Reading a minibinder interface on a cupin domain

A phenylalanine lies on a strand of our target, a cupin domain-containing protein from the Terrabacteria group, amid other nonpolar side chains. Our starting binder, a helical protein of 88 residues, sets its first helix across this phenylalanine and its third against nearby loops and a helix. All structures and binding effects here are computed predictions, not measurements.

Target sequence: MEIEREGQPATLGTGHAAVRFSNPTTGGDVMPTIRAEFHRLRAGAVSEPRREVGSSVWQVFAGSGSVSISGIKHLLDRGDLFVVPSWAEYQLTSGDGLDLFRFSDAPIFEALGLYRIEVGR

Starting binder: HHNFFEEQFRKMMPIAIKLMLESQISYMRYALEKDEEGEDIKFTEEDLQEMIDLYNEFMKLIDENPNPSFEELEEILRKYKDIIMKMI

Backbone model:
Amino acid sequence: MEIEREGQPATLGTGHAAVRFSNPTTGGDVMPTIRAEFHRLRAGAVSEPRREVGSSVWQVFAGSGSVSISGIKHLLDRGDLFVVPSWAEYQLTSGDGLDLFRFSDAPIFEALGLYRIEVGR
Amino acid sequence: HHNFFEEQFRKMMPIAIKLMLESQISYMRYALEKDEEGEDIKFTEEDLQEMIDLYNEFMKLIDENPNPSFEELEEILRKYKDIIMKMI
Repeated sequence: MEIEREGQPATLGTGHAAVRFSNPTTGGDVMPTIRAEFHRLRAGAVSEPRREVGSSVWQVFAGSGSVSISGIKHLLDRGDLFVVPSWAEYQLTSGDGLDLFRFSDAPIFEALGLYRIEVGR
Repeated sequence: HHNFFEEQFRKMMPIAIKLMLESQISYMRYALEKDEEGEDIKFTEEDLQEMIDLYNEFMKLIDENPNPSFEELEEILRKYKDIIMKMI
């Protein structure tokens, strides 16, 4: 399988950007059932709080910061893994910069007409 | 020329699938336990067992083949989707 960096950057809040990886054969997500993204938060950035249908697995690729999941703060360093459960509110905070991989089962719920996202309050 | 992000994706796919299955199983166990308190959930003990069986199938796959093909990983994910579909 070949994976390309998709040229669909989205600003997800001040200092927070994300890029979705795509499957070049289909033009869609890397798999019909899994979305892969790379996220970057600039030093000092705080993402907008979010909650989404479906779960996601994140890995800190570089840098440091924290994630709040359902109101509980977890410190983050390079290599750390964490899971955001379906519909749990989460918010990322960057220290001196924070880069993360994200894997999500959102494509399953989108295909079933069940996907929902809420941003902010 | 070497694509660093493609290598990271390939390394993370089995780990992500494992954690997603574990998270789903943990939720389903909790929800079925709370059903004793009169909550009406849309899935059964049989649905939970199917998810556990899928998890065990996946763990056997990566034990026997530590570098599974994308086709092998997609088969696991398709079964995961099928279980979710039956629960709605």

Each design mutates the baseline, meaning the best binder so far. Mutated residues always belong to the binder, and the residues they touch belong to the target. The phenylalanine above is the target's F103.

We begin with M13D and A16L in the first helix. M13 touches the target's M31, I34 and F103, while A16 sits against V57 and F103. Introducing the pair decreases predicted affinity, and no reliable binding arrangement emerges. Burying a charge is costly, and leucine may not fit an alanine's space, but either mutation could be responsible.

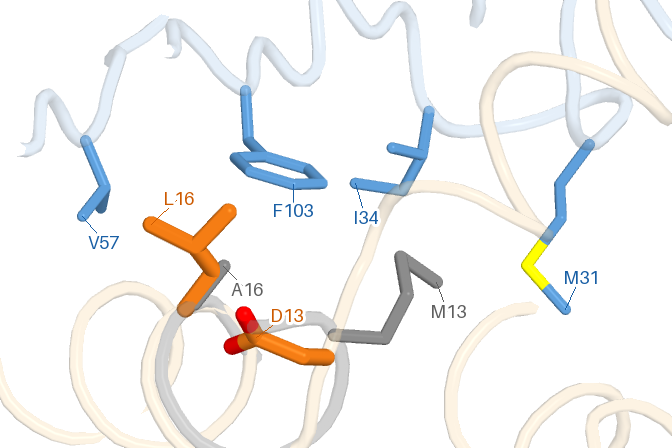
M13D and A16L laid onto the earlier pose near the target's M31, I34, V57 and F103, with old side chains gray, new ones orange and target residues blue. Dashes in these pictures mark polar contacts in a single prediction; the discussion ignores those that don't recur across predictions.

Next come L19W and F70M. L19, in the first helix, rests on the target's V57, and F70, in the third, meets M1, I3 and M31. Binding is expected to decrease relative to the baseline. The variant cannot be placed with confidence; tryptophan may be too bulky, or methionine may replace the ring poorly.

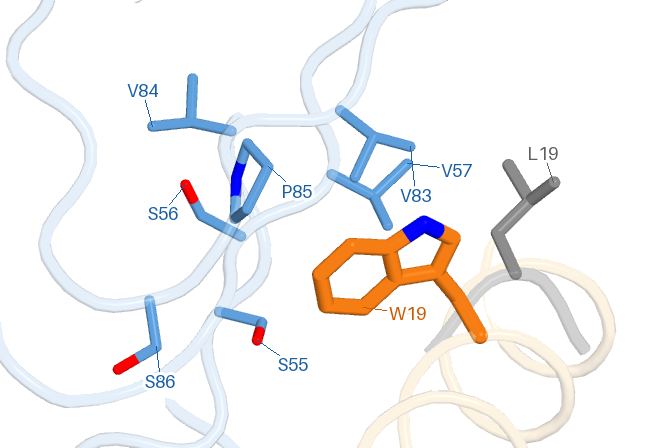
L19W near the target's S55, V57, V83 and P85.

Now take F70V with Y80N. Besides the F70 contacts just described, this involves Y80 in the third helix, which hydrogen-bonds to the target's D105 and leans on I108. The predicted result is a weaker binder, with an uncertain position. Both mutations shrink an aromatic residue, so lost surface coverage is a plausible cause.

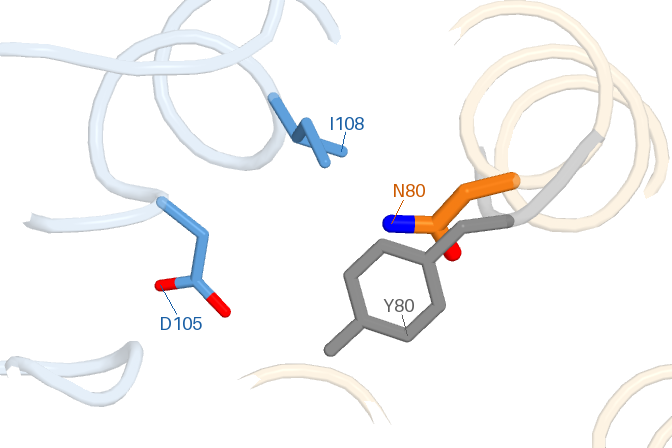
Y80N beside the target's D105 and I108.

Consider F5Y with E74L. F5, in the first helix, lies among the target's F21, F38 and F101; E74, in the third, only grazes M31 and P32. Together the mutations lower predicted affinity and leave the docking unresolved. A hydroxyl may be unwelcome among phenylalanines, but we cannot separate that from losing the glutamate.

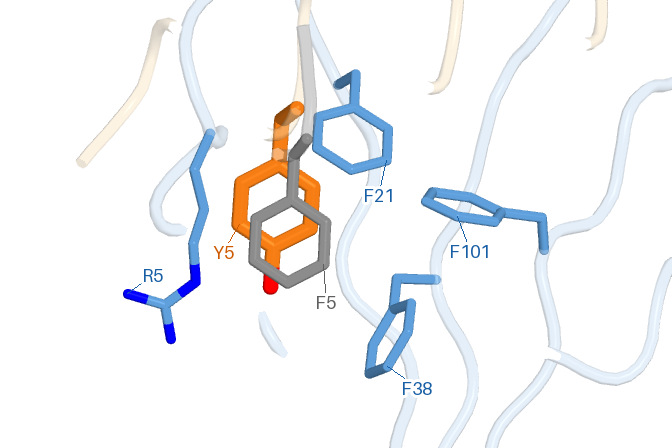
F5Y laid onto the earlier pose near the target's F21, F38 and F101.

M20I alters a first-helix methionine that reaches the target's I34, V57, F103 and S104. Binding is expected to increase, and this design becomes the baseline. I20 trades those contacts for D105, against which the binder's Y80 now also packs, while the binder's I88 loses L112. A shorter, stiffer side chain may let the helices settle better around D105.

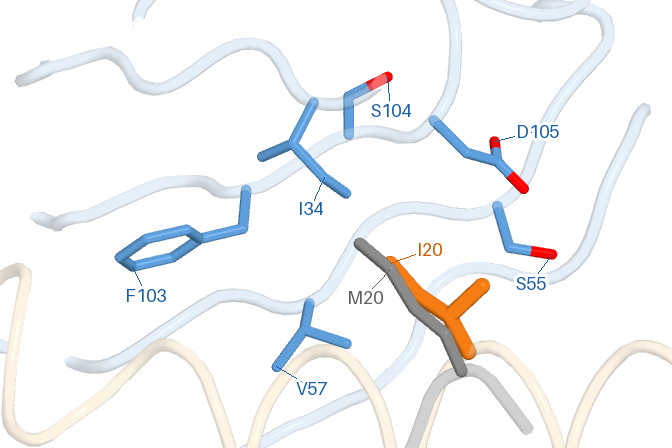
M20I among the target's I34, V57, F103, S104 and D105.

K81N and I84L change the third helix, where K81 lies along the target's I108 and I84 touches F109 and L112. The binder is predicted to be much weaker, and has no dependable placement. Asparagine lacks lysine's long hydrocarbon stem, and leucine branches differently from isoleucine; either could spoil the fit against the target's helix.

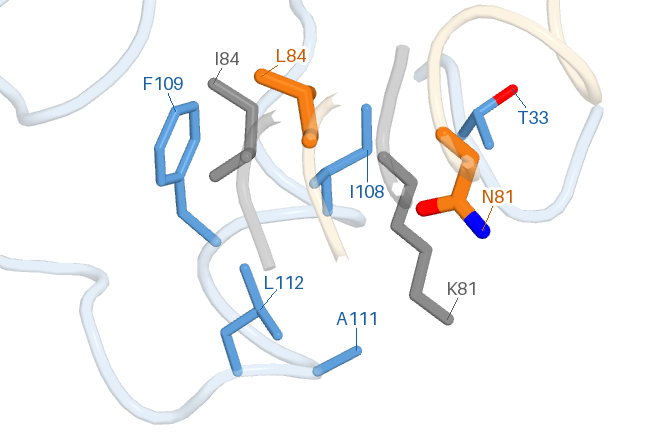
K81N and I84L near the target's I108, F109 and L112.

We turn to F9M and F43Q. F9, in the first helix, contacts the target's I3, V30, A36 and F103, whereas F43, in the second, has no steady partner. Introducing them greatly increases predicted affinity, and both are carried forward. M9 keeps I3, A36 and F103, the binder's F5 gains F61, and Q43 stays clear of the target. Flexible methionine may seat the helix better, although glutamine could help through the binder's own fold.

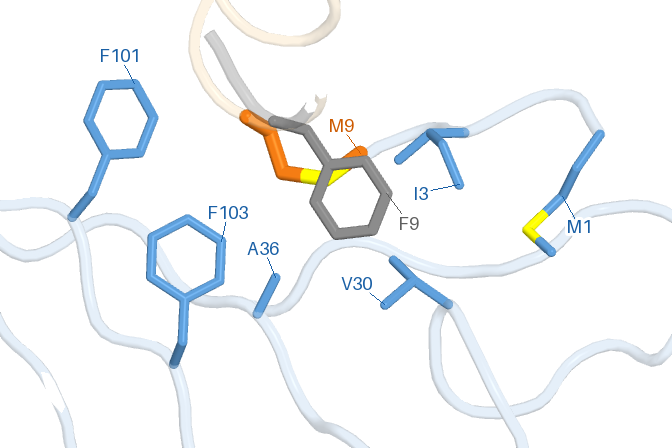
F9M near the target's I3, V30, A36 and F103.

L77Q and Y80M both fall in the third helix. L77 covers the target's T33 and I34, and Y80 engages D105 and I108. Binding is expected to fall far below the baseline, with no trustworthy model of the complex. Glutamine puts a polar group on a largely nonpolar patch, and methionine cannot supply tyrosine's hydrogen bond, so both are suspects.

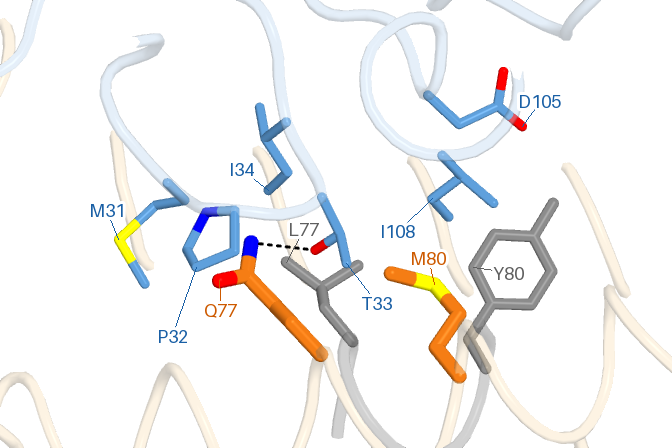
L77Q and Y80M near the target's T33, I34, D105 and I108.

Next we pair A16N with M85I. A16 faces the target's V57 and F103, and M85, in the third helix, touches L112. The prediction is a much weaker binder whose location is unclear. Asparagine, like leucine earlier, may crowd position 16, though the branched isoleucine could also contribute.

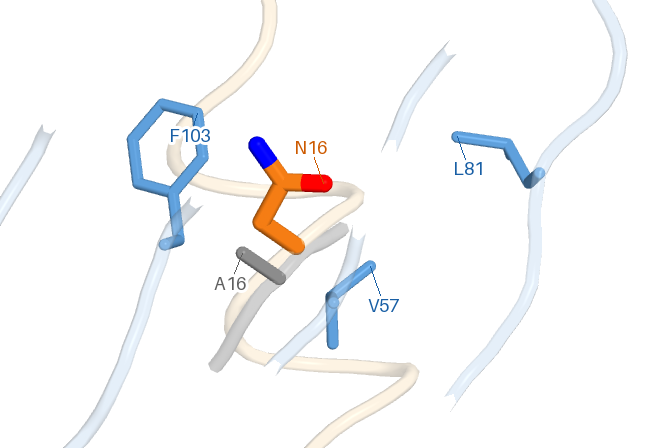
A16N beside the target's V57, L81 and F103.

M13I replaces a methionine that now touches the target's I34 and F103. The mutation leaves predicted affinity about unchanged, so the baseline stays. I13 retains F103 but loses I34, and the binder's M9 picks up F101. This position apparently accepts another nonpolar shape.

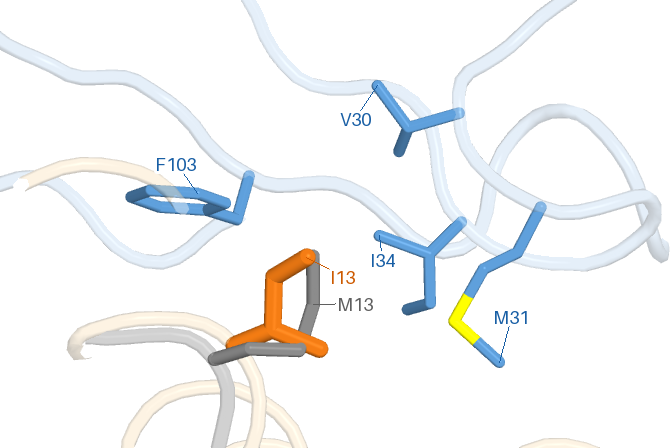
M13I near the target's M31, I34 and F103.

R10K changes a first-helix arginine that hydrogen-bonds to the backbone of the target's M1. Binding is expected to stay level, and we keep arginine. K10 merely brushes M1, which suggests that this bond to the chain's end contributes little.

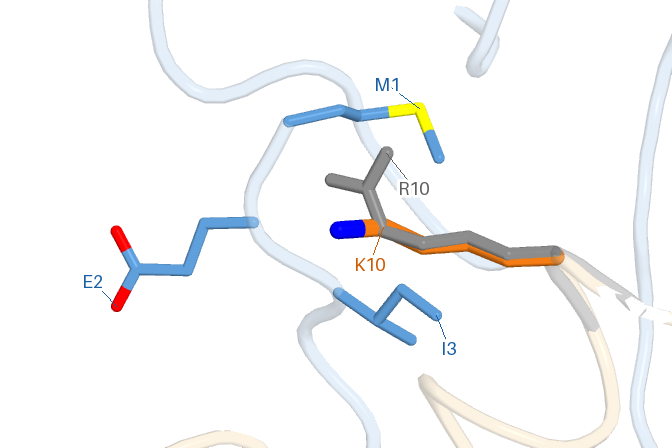
R10K beside the target's M1, E2 and I3.

I17Y concerns a first-helix residue in only faint contact with the target's I34. This binder is predicted to be much weaker than the baseline, and its docking is uncertain. The old contact does not explain so large a loss; perhaps the ring crowds the interface or the binder's own helices.

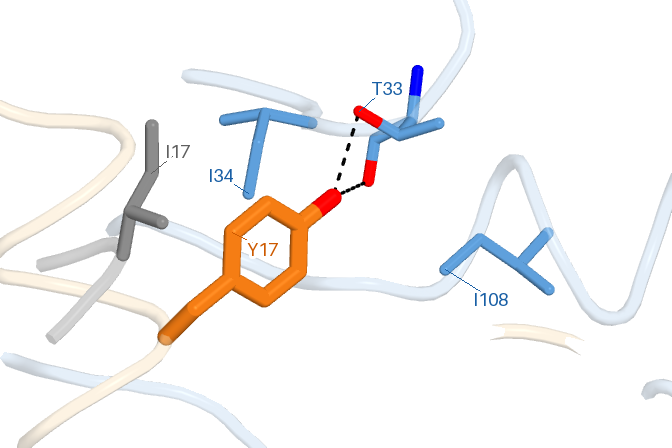
I17Y near the target's T33, I34 and I108.

Now combine F70E and E74L. F70 covers the target's M1, I3 and M31, while E74 lies at the fringe of M31 and P32. The pair sharply decreases predicted affinity, leaving no convincing arrangement. A charge suits the nonpolar partners of position 70 poorly, but E74L also appeared in an earlier weaker design.

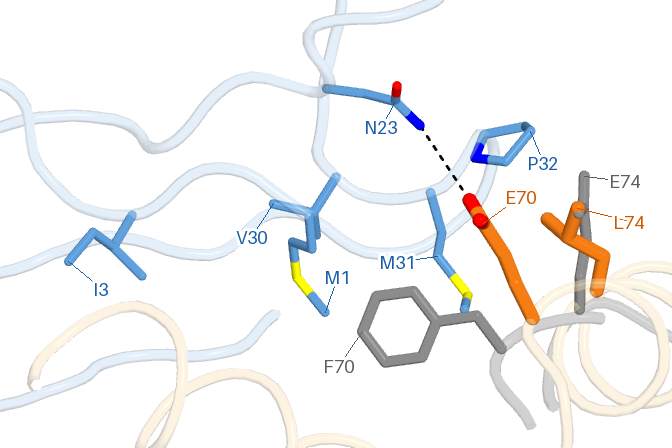
F70E and E74L near the target's M1, I3, M31 and P32.

Q8W replaces a first-helix glutamine that hydrogen-bonds to the target's Q59 and touches F101. Binding is expected to match the baseline, which we retain. W8 preserves both interactions and adds F103; the binder's L19 gains L81, but its F5 loses F38. The gains and the loss may offset each other.

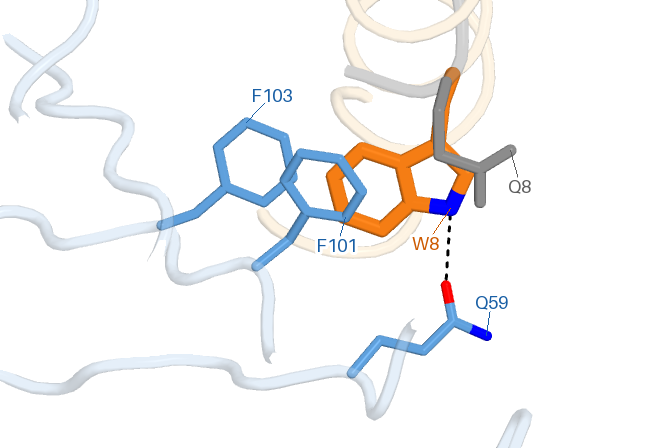
Q8W beside the target's Q59, F101 and F103.

M12F alters a first-helix methionine lying on the target's Q59, L81 and F103. The predicted binder is weaker. F12 adds V57, W58 and F101, yet the binder's F5 loses F61 and its M13 loses I34. The ring seems to displace its neighbors, so wider contact at one position need not improve the whole.

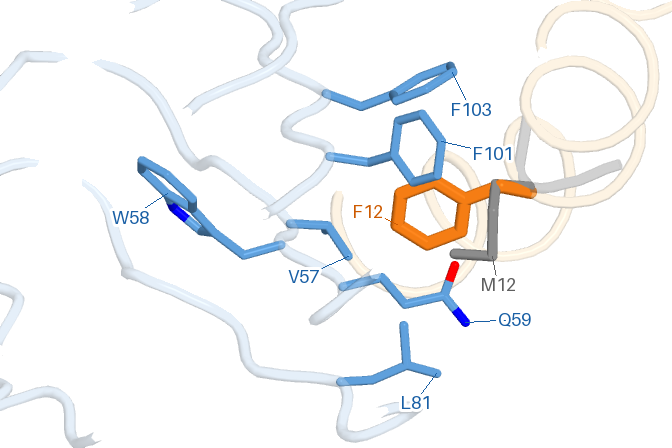
M12F among the target's V57, W58, Q59, L81, F101 and F103.

Consider N3S with F5M. The binder's N3, in the opening loop, makes no lasting contact, while F5 meets the target's F21, F38, F61 and F101. Introducing both increases predicted affinity and gives us a new baseline. S3 remains unengaged, M5 keeps all those partners except F21, and the binder's M9 gains F101. Methionine may adapt better to this aromatic cluster, although serine could help by capping the helix.

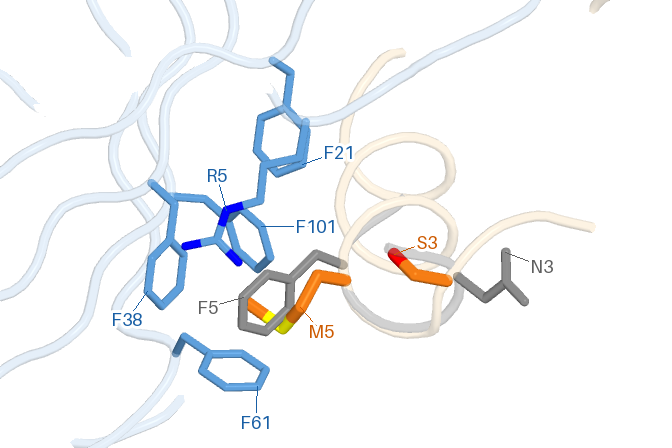
F5M and N3S, with the target's F21, F38, F61 and F101.

Y80D changes the tyrosine that bonds to the target's D105 and rests against D105 and I108. Binding is expected to decrease. D80 loses D105 and scarcely reaches I108. The binder's Q24 now bonds to D105 and its I20 gains F103 and S104, but A16, L77 and I84 each lose a partner. Losing the ring and hydroxyl, possibly with repulsion between aspartates, appears to shift the interface.

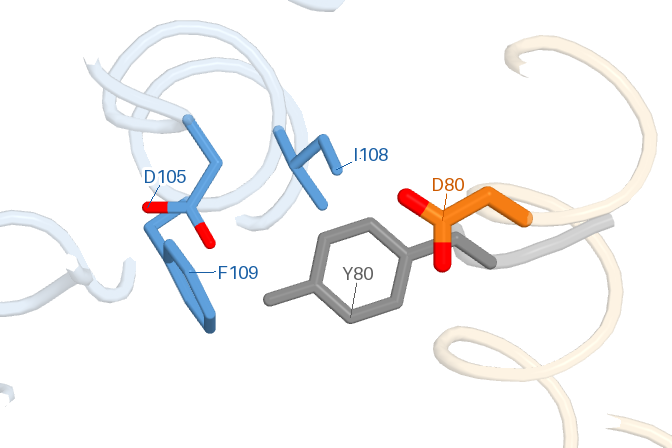
Y80D near the target's D105, I108 and F109.

Take M5D with A16I. M5 contacts the target's F38, F61 and F101, and A16 contacts V57 and F103. We get a far weaker predicted binder that cannot be reliably positioned. A charge among aromatic rings and extra bulk at position 16 are both plausible causes.

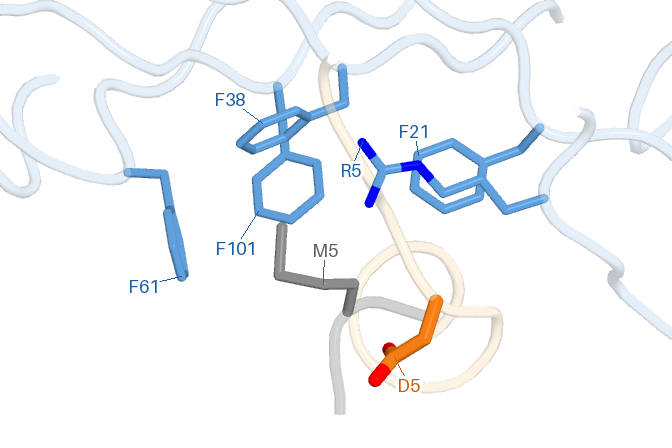
M5D laid onto the earlier pose near the target's F38, F61 and F101.

E74L by itself replaces the glutamate that skims the target's M31 and P32. It greatly decreases predicted affinity, and the placement becomes uncertain. Such slight contacts do not explain the loss. This mutation alone might account for both earlier designs containing it, so they say little about F5Y or F70E.

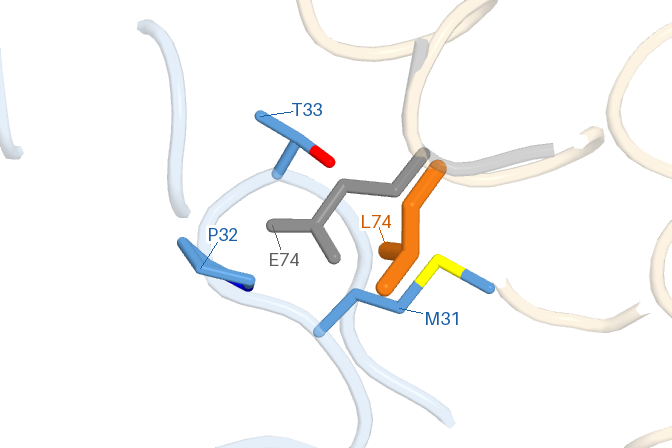
E74L laid onto the earlier pose near the target's M31, P32 and T33.

The best design overall carries N3S, F5M, F9M, M20I and F43Q. It is predicted to bind far better than the starting binder, with a confidently modelled interface.

Final binder: HHSFMEEQMRKMMPIAIKLILESQISYMRYALEKDEEGEDIKQTEEDLQEMIDLYNEFMKLIDENPNPSFEELEEILRKYKDIIMKMI

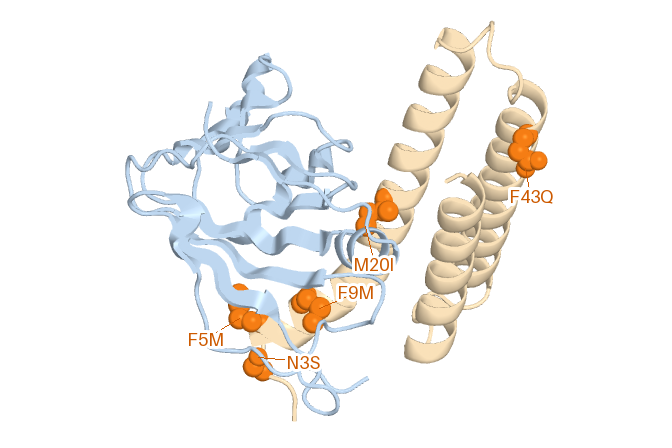
The final complex, with the target pale blue, the binder pale orange and side chains that differ from the start shown as orange spheres.

What does this target want? The predictions favor flexible nonpolar side chains on the first helix, covering the target's F103, F101 and neighboring strand residues. Methionine serves at binder positions 5, 9 and 12, though the gains at 5 and 9 came with companion mutations. Position 13 takes methionine or isoleucine, and position 20 favors isoleucine. Alanine is the safest choice at 16, although larger residues were tried only in pairs.

On the third helix, the predictions favor Y80, with its hydrogen bond to the target's D105 and its ring against I108. The binder's F70 and L77 cover the target's M31, T33 and I34, while K81, I84 and M85 line the target's helix; these are worth keeping, though none was mutated alone.

The predictions argue against aspartate at 80, phenylalanine at 12, tyrosine at 17 and leucine at 74, and more tentatively against charges on the nonpolar face. As I17 and E74 illustrate, a residue that hardly meets the target is not necessarily free to change.